# Fitting a minibinder to a bacterial SDR oxidoreductase

The starting design is a 78-residue minibinder that lays one strand alongside a strand of its target, a bacterial SDR family NAD(P)-dependent oxidoreductase, with helices flanking the join.

Target sequence: MTNQTPPRTWFITGTSSGFGRILTEKLLARGDRVAATLRREGALDDLKAPHGDRLRIATLDLTDTVAIRRVVDQAFADLGRIDVVVSNAGYGLFGAAEEVTDDQIRHQIDTNLIGSIQLIRAVLPHLRAQGGGHVLQFSSAGGQLY

Starting binder: MDEIGIFFFNFPIKEDGKVVYIALIVETPNNEENVKQAKKLAKAFGKELGAEPLPPDFSPDPIDLDLLEKLKEKQDKR

Here is the predicted structure of the unmutated complex.
Amino acid sequence: MTNQTPPRTWFITGTSSGFGRILTEKLLARGDRVAATLRREGALDDLKAPHGDRLRIATLDLTDTVAIRRVVDQAFADLGRIDVVVSNAGYGLFGAAEEVTDDQIRHQIDTNLIGSIQLIRAVLPHLRAQGGGHVLQFSSAGGQLY
Amino acid sequence: MDEIGIFFFNFPIKEDGKVVYIALIVETPNNEENVKQAKKLAKAFGKELGAEPLPPDFSPDPIDLDLLEKLKEKQDKR
Repeated sequence: MTNQTPPRTWFITGTSSGFGRILTEKLLARGDRVAATLRREGALDDLKAPHGDRLRIATLDLTDTVAIRRVVDQAFADLGRIDVVVSNAGYGLFGAAEEVTDDQIRHQIDTNLIGSIQLIRAVLPHLRAQGGGHVLQFSSAGGQLY
Repeated sequence: MDEIGIFFFNFPIKEDGKVVYIALIVETPNNEENVKQAKKLAKAFGKELGAEPLPPDFSPDPIDLDLLEKLKEKQDKR
């Protein structure tokens, strides 16, 4: 079978540990390029030497809307094309279970996902200009606890 | 059943004949109450983006679902 997934370029937030780091490792291992963001400097430095220019690292705090736009604009300028944007900064729906009203869902978006929505808003013009693309927005109720 | 489920909600953003697909991926215990909450989240998320979720049989493919499940299994063991 011819590989239907030629090397892709990814922009991934939340890469210092957990799912985001594992995803970054797997993508680099198969030959993709990754622009990774994280809050803690140094967390991906061990991946830089093996993968060289295929891994780009930037520090980003998703509460800083100006930084979101700057980091996104720079990533598209440096890489030319980004095929997939992964927003994986550890947001989740915690309820003690379960009895979440429509207003409470709205509040959780406003409180817990606002940085991710600003990220999506920042990447959409670039994805549109390049002819399309995909955004994967993760939300995990339990993944951040451990 | 209280196993962790992974649920995909896909939202097209259409402009000028071009489409960007946004997938909201919700990881939550797989029971009726949490599935209802995931659907409410997806509807509210789509409202913030000005889009409605696509039907469940839509399948855009930037990433292998099997890969996502395997990555989640490794995360849970770490």

Binder Y21, A23, I25 and E27 form backbone hydrogen bonds along the target from G133 to A141. The binder's first helix reaches target I117 and I120, and its second meets target F19.

All structures and binding effects here are computed predictions, not measurements. Each step makes its substitutions in the current lead, the best binder so far, and is judged against it.

## 1. What does E33→H do?

Binder E33 only grazes target E98 and E99. The substitution is predicted to be harmless but no improvement, so it is not kept. H33 finds no lasting partner, suggesting a peripheral position.

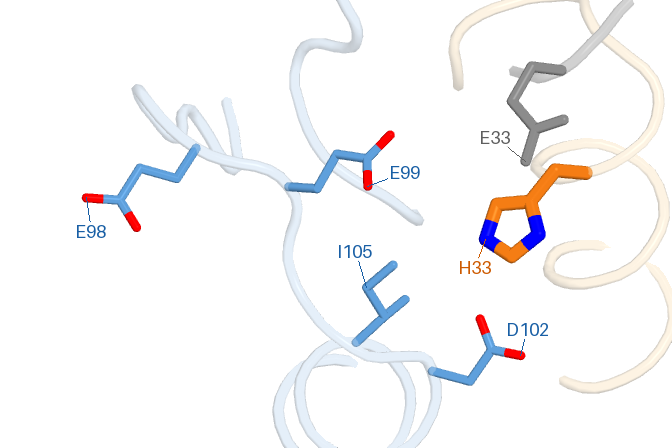
E33→H near target E98, E99 and D102, with the old side chain gray, the new one orange and target residues blue. Throughout, dashed lines are the polar contacts of just the one model drawn; only those that persist from model to model count as bonds in the text.

## 2. How do I25→V, E27→Y and L68→F fare?

Binder I25 rests on target L136 and F138, E27 pairs with the target backbone at S139 and A141, and L68 has no steady contact. The modelled interaction is about unchanged, and the lead stays. The binder sits differently, with Y27 against target I120 and V135, which may offset the packing that V25 loses.

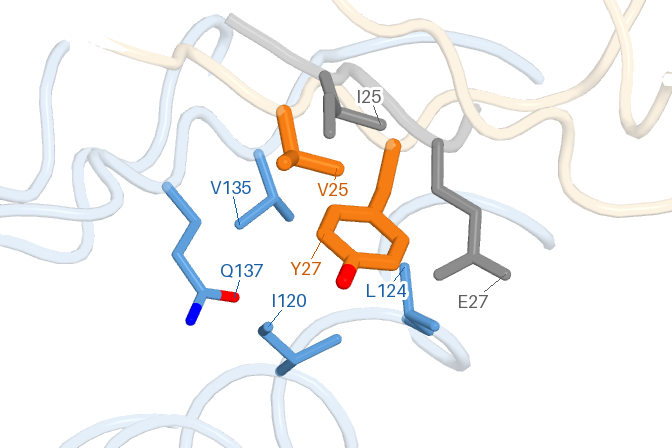
E27→Y and I25→V near target I120, V135 and Q137, with the old binder overlaid on the new pose.

## 3. What about L24→S, E27→N and I63→D?

Binder L24 lies against target Q137, E27 pairs with the target strand, and I63 touches target W10. The set is computed to be strongly unfavorable and is dropped. No reliable binding pose emerges. Making two hydrophobic contacts polar could be responsible, but the effects cannot be separated.

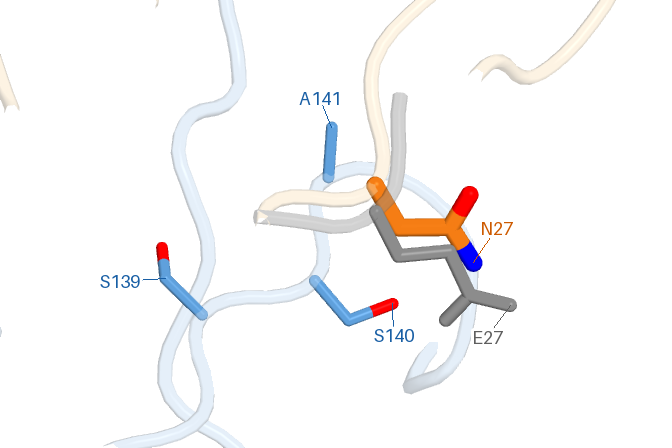
E27→N near target S139, S140 and A141, overlaid on the earlier pose.

## 4. What happens with I63→A?

This shortens the binder loop residue touching target W10. Predicted binding holds level, and the lead stays. A63 loses the contact, which therefore seems dispensable in this pose.

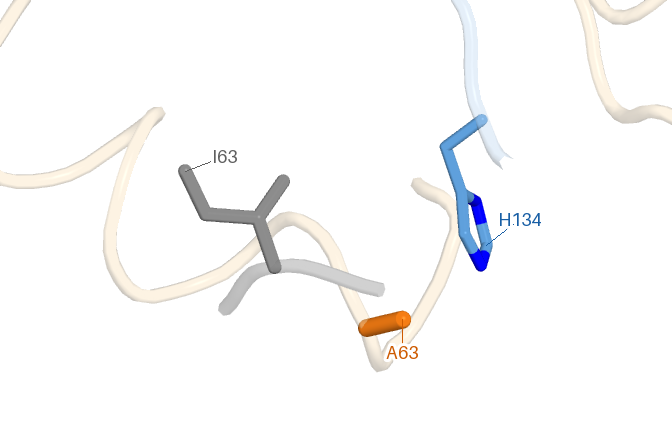
I63→A near target H134, with the old binder overlaid on the new pose.

## 5. Where do E15→Q, K18→Q and E27→V take the design?

Binder E15 forms a salt bridge with target R128, K18 hydrogen-bonds to that residue's backbone, and E27 meets target S139 to A141. The modelled interaction gets weaker, so none is kept. The binder's placement becomes uncertain, leaving the cause unclear.

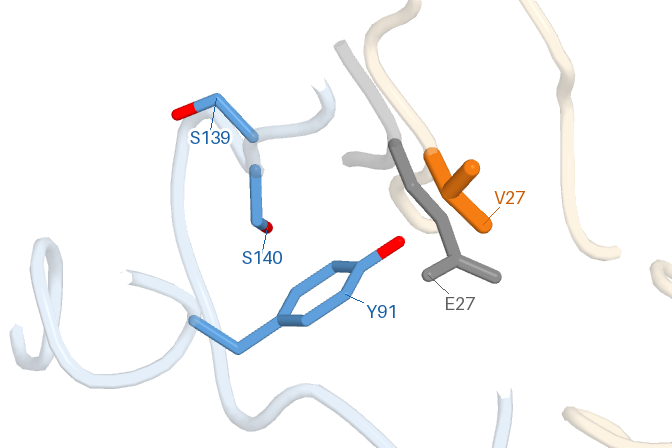
E27→V near target Y91, S139 and S140.

## 6. What comes of I22→E, I25→P and I63→F?

Binder I22 sits against target I120 and V135, I25 pairs with target Q137 and S139, and I63 touches target W10. The combination is predicted to be very harmful and is discarded. No dependable pose remains. Proline lacks the backbone NH used in strand pairing, and glutamate suits a hydrophobic patch poorly, so either could contribute.

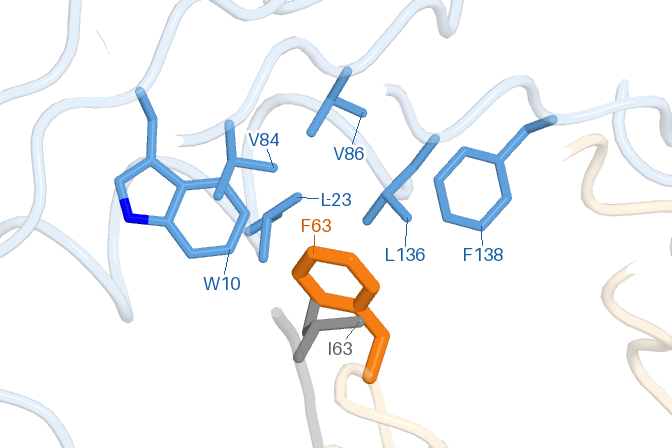
I63→F near target W10, L136 and F138, overlaid on the earlier pose.

## 7. How does the design take I22→R, A23→R and F45→V?

Binder I22 and F45 both touch target I120, while A23 pairs with target V135 and Q137. The result is computed to be unfavorable, and the lead stands. The binder has no convincing placement, perhaps because two long, charged side chains crowd the strand while valine covers less hydrophobic surface.

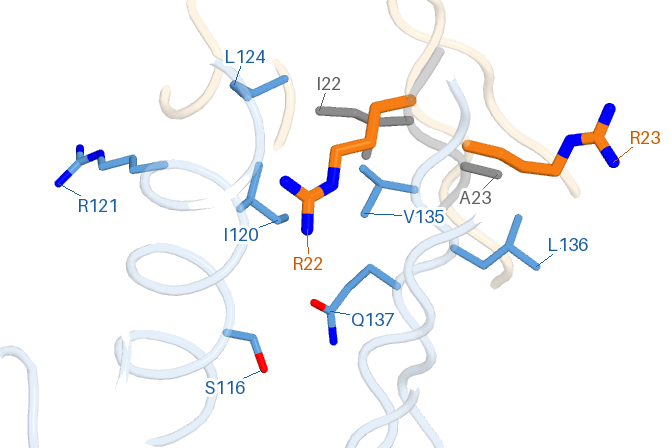
I22→R and A23→R near target I120, V135 and Q137, overlaid on the earlier pose.

## 8. What does L24→I do?

Binder L24 leans on target Q137. Its isomer is predicted to be harmful and is not adopted. The pose becomes unreliable even though hydrophobicity is preserved, suggesting that leucine's shape matters here.

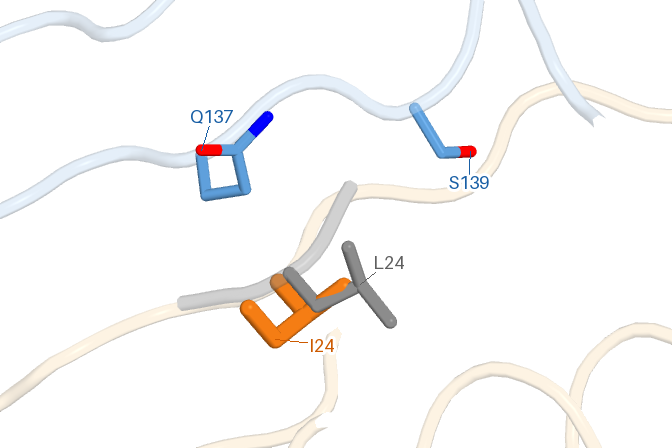
L24→I beside target Q137 and S139.

## 9. What about I25→M, F45→Y and D61→Q?

Binder I25 touches target L136 and F138, F45 touches target I120 and Q137, and D61 brushes target H134. Together they are predicted to be harmless, without displacing the lead. M25 preserves the strand pairing, Y45 hydrogen-bonds to target Q137, and Q61 makes a backbone hydrogen bond with target H134. Lost packing on target L136 and W10 may cancel these gains.

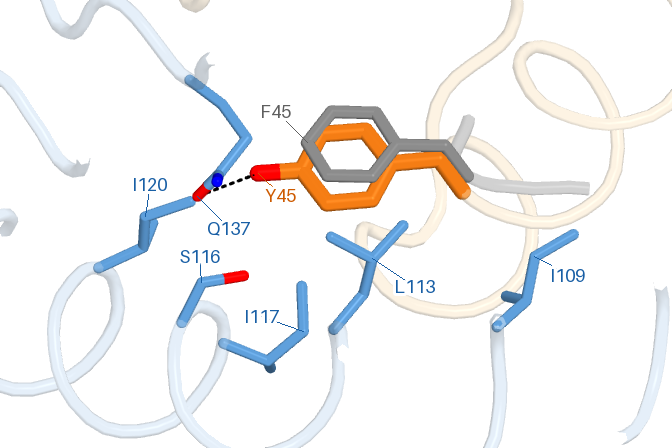
F45→Y near target L113, I117 and Q137.

## 10. How does T28→S fare?

Binder T28 scarcely reaches target A141. The computed effect is neutral, so threonine stays. S28 settles against that alanine, apparently too small a contact to matter.

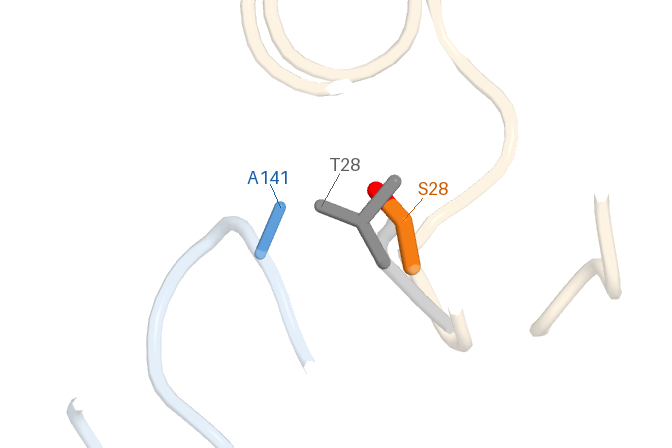
T28→S beside target A141.

## 11. What comes of T28→I, L41→Q and D57→E?

Binder T28 skims target A141, L41 touches target L93, I105 and I109, and D57 has no lasting contact. The modelled interaction gets stronger, and this becomes the current lead.

The pose shifts: I28 rests on target A141, Q41 hydrogen-bonds to target S139, and E57 remains free. Binder F45 and L49 now reach target I117. This reseating of the first helix may explain the gain, though no single substitution can be credited.

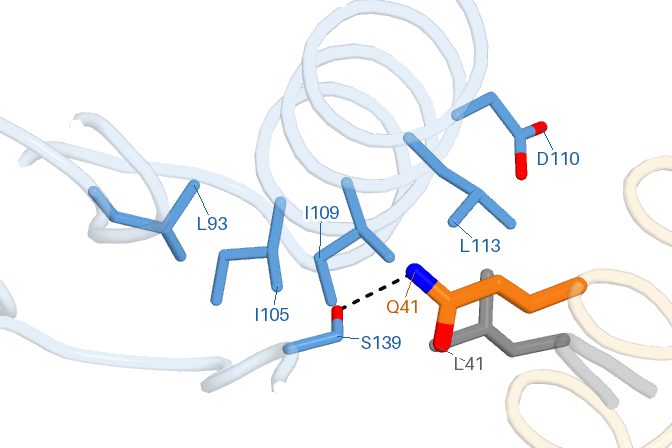
L41→Q near target L93, I105, I109 and S139.

## 12. What happens with E48→R, L49→S and L68→M?

Binder E48 now forms a salt bridge with target R121 and, like L49, touches target I117. Binder L68 grazes target F19, L136 and F138. The trio is computed to be unfavorable and is set aside. R48 still touches I117, but S49 hardly does, and M68 makes no steady contact. Thinner hydrophobic cover and a positive charge near target R121 are plausible causes.

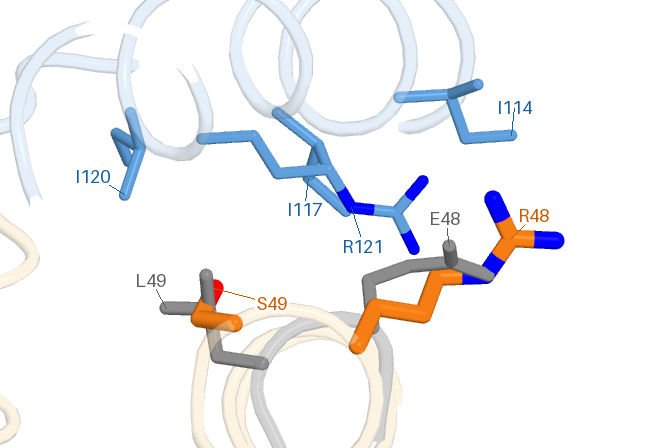
E48→R and L49→S near target I117, I120 and R121.

## 13. How do I22→F, I63→F and K74→E fare?

Binder I22 contacts target I120, L124 and V135, I63 contacts target R8, V84, H134 and L136, and K74 brushes the target's own I22. The modelled interaction gets much weaker, and the lead is retained. In a shifted pose, F22 trades target L124 for Q137, F63 moves to the target helix around F19, and E74 is free. Binder L49 leaves target I117. The bulkier rings may disturb the fit.

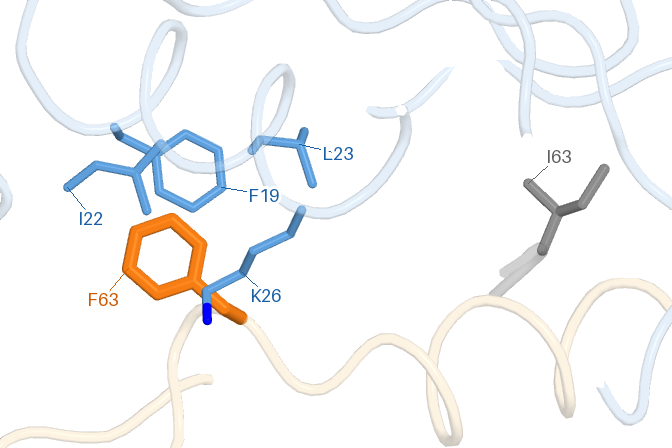
I63→F near target F19, I22, L23 and K26, with the old binder overlaid on the new pose.

## 14. What does E48→A do?

Binder E48 touches target I117 and makes a salt bridge and a backbone hydrogen bond with target R121. The substitution is predicted to be helpful and joins the current lead. A48 keeps only the I117 contact. Alanine favors helices and avoids placing charge against a hydrophobic side chain, which may outweigh the lost bonds.

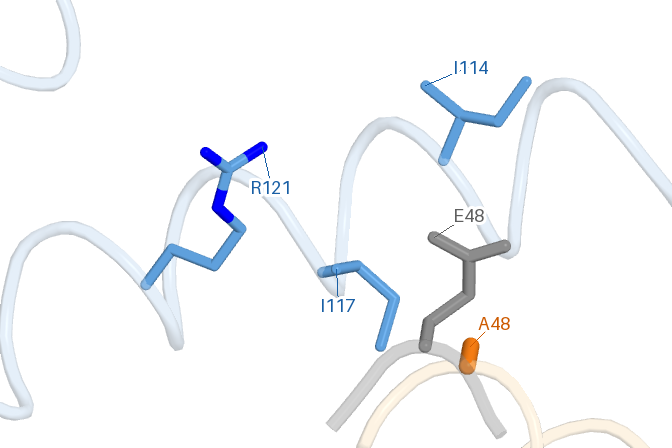
E48→A near target I114, I117 and R121.

## 15. What about L67→S, K72→H and K74→A?

Binder L67 skirts the target helix from L23 to R30, K72 lies on target F19 and F138, and K74 is near the like-charged target K26. The set is predicted to be harmful and is dropped. The pose shifts, with H72 against target H134 and neither S67 nor A74 engaged. Binder D64 loses a salt bridge to target R8 and I63 leaves target L136, losses that may outweigh the relieved repulsion.

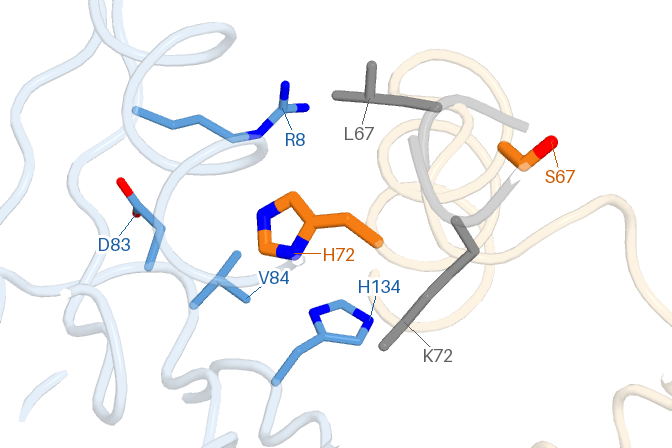
K72→H and L67→S near target R8, V84 and H134, with the old binder overlaid on the new pose.

## 16. What happens with K72→M?

Binder K72 lies against two target aromatics, F19 and F138. Methionine is computed to be favorable and is carried forward. As the pose shifts, M72 nestles among target W10, V84, H134 and L136, while binder I63 takes over F19 and F138. A flexible, uncharged side chain probably suits this largely hydrophobic face better than lysine.

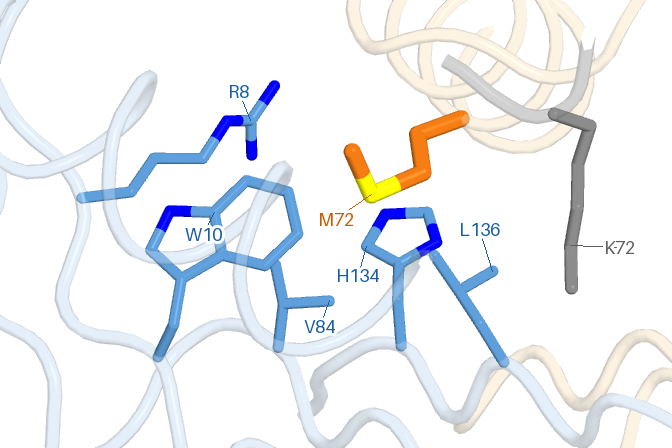
K72→M near target W10, V84, H134 and L136, with the old binder overlaid on the new pose.

## 17. How do D2→E, L24→S and E69→A fare?

Binder D2 has no steady partner, L24 touches target Q137, and E69 forms salt bridges with target R8 and R30. The modelled interaction gets weaker, so the lead stays. S24 hydrogen-bonds to Q137, but E2 and A69 have no lasting contacts, and binder Q41 loses its bond to target S139. The missing salt bridges may matter, as may the leucine, given step 8.

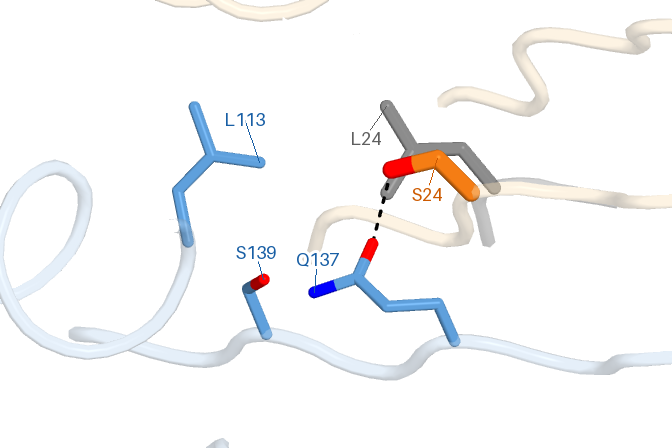
L24→S near target L113, Q137 and S139.

## 18. What comes of E15→R, P56→I and D64→S?

Binder E15 forms a salt bridge with target R128, while P56 and D64 have no steady contacts. The combination is predicted to be helpful and becomes the current lead. R15 lies against R128 despite their like charges, and I56 and S64 stay unengaged. These contacts do not explain the gain.

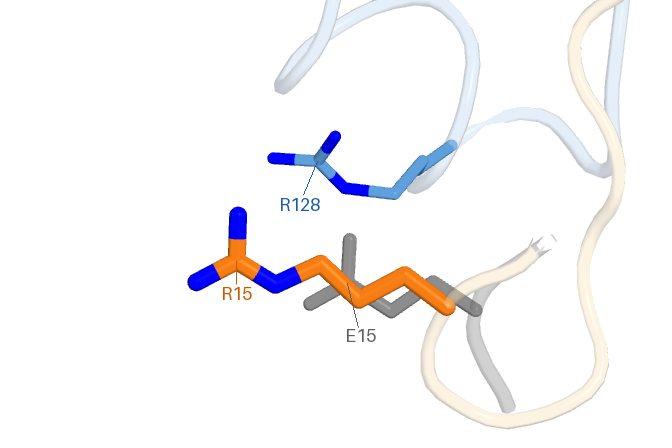
E15→R beside target R128.

## What does this target want from a binder?

The best design comes from step 18 and is predicted to bind far better than the start, with a confidently modelled interface. It carries E15→R, T28→I, L41→Q, E48→A, P56→I, D57→E, D64→S and K72→M.

Final binder: MDEIGIFFFNFPIKRDGKVVYIALIVEIPNNEENVKQAKKQAKAFGKALGAEPLPIEFSPDPISLDLLEKLMEKQDKR

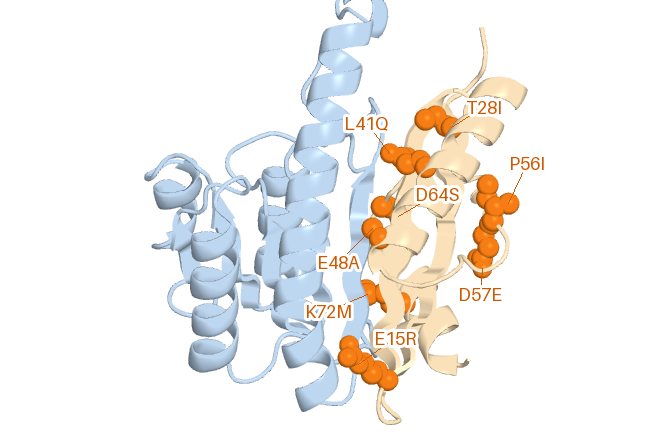
The final complex, with the target pale blue, the binder pale orange and side chains that differ from the start as orange spheres.

The predictions favor a strand whose backbone, at binder positions 21, 23, 25 and 27, pairs with target G133 to S139. Its side chains are largely hydrophobic: V20 on target L124 and L127, I22 on target V135, leucine specifically at 24 on target Q137, and I25 on target L136 and F138.

On one side, they favor nonpolar binder F45, A48 and L49 over target I117, with Q41 hydrogen-bonding to target S139. On the other, hydrophobic binder I63, L65, L68 and M72 cover the face around target W10, F19, L136 and F138, edged by binder E69 bridging target R8 and R30.

They argue against replacing binder L24 or keeping a charge at 48 or 72. Charged or aromatic residues at 22, proline at 25, serine at 49 and alanine at 69 also look risky, though each is tested only alongside other substitutions.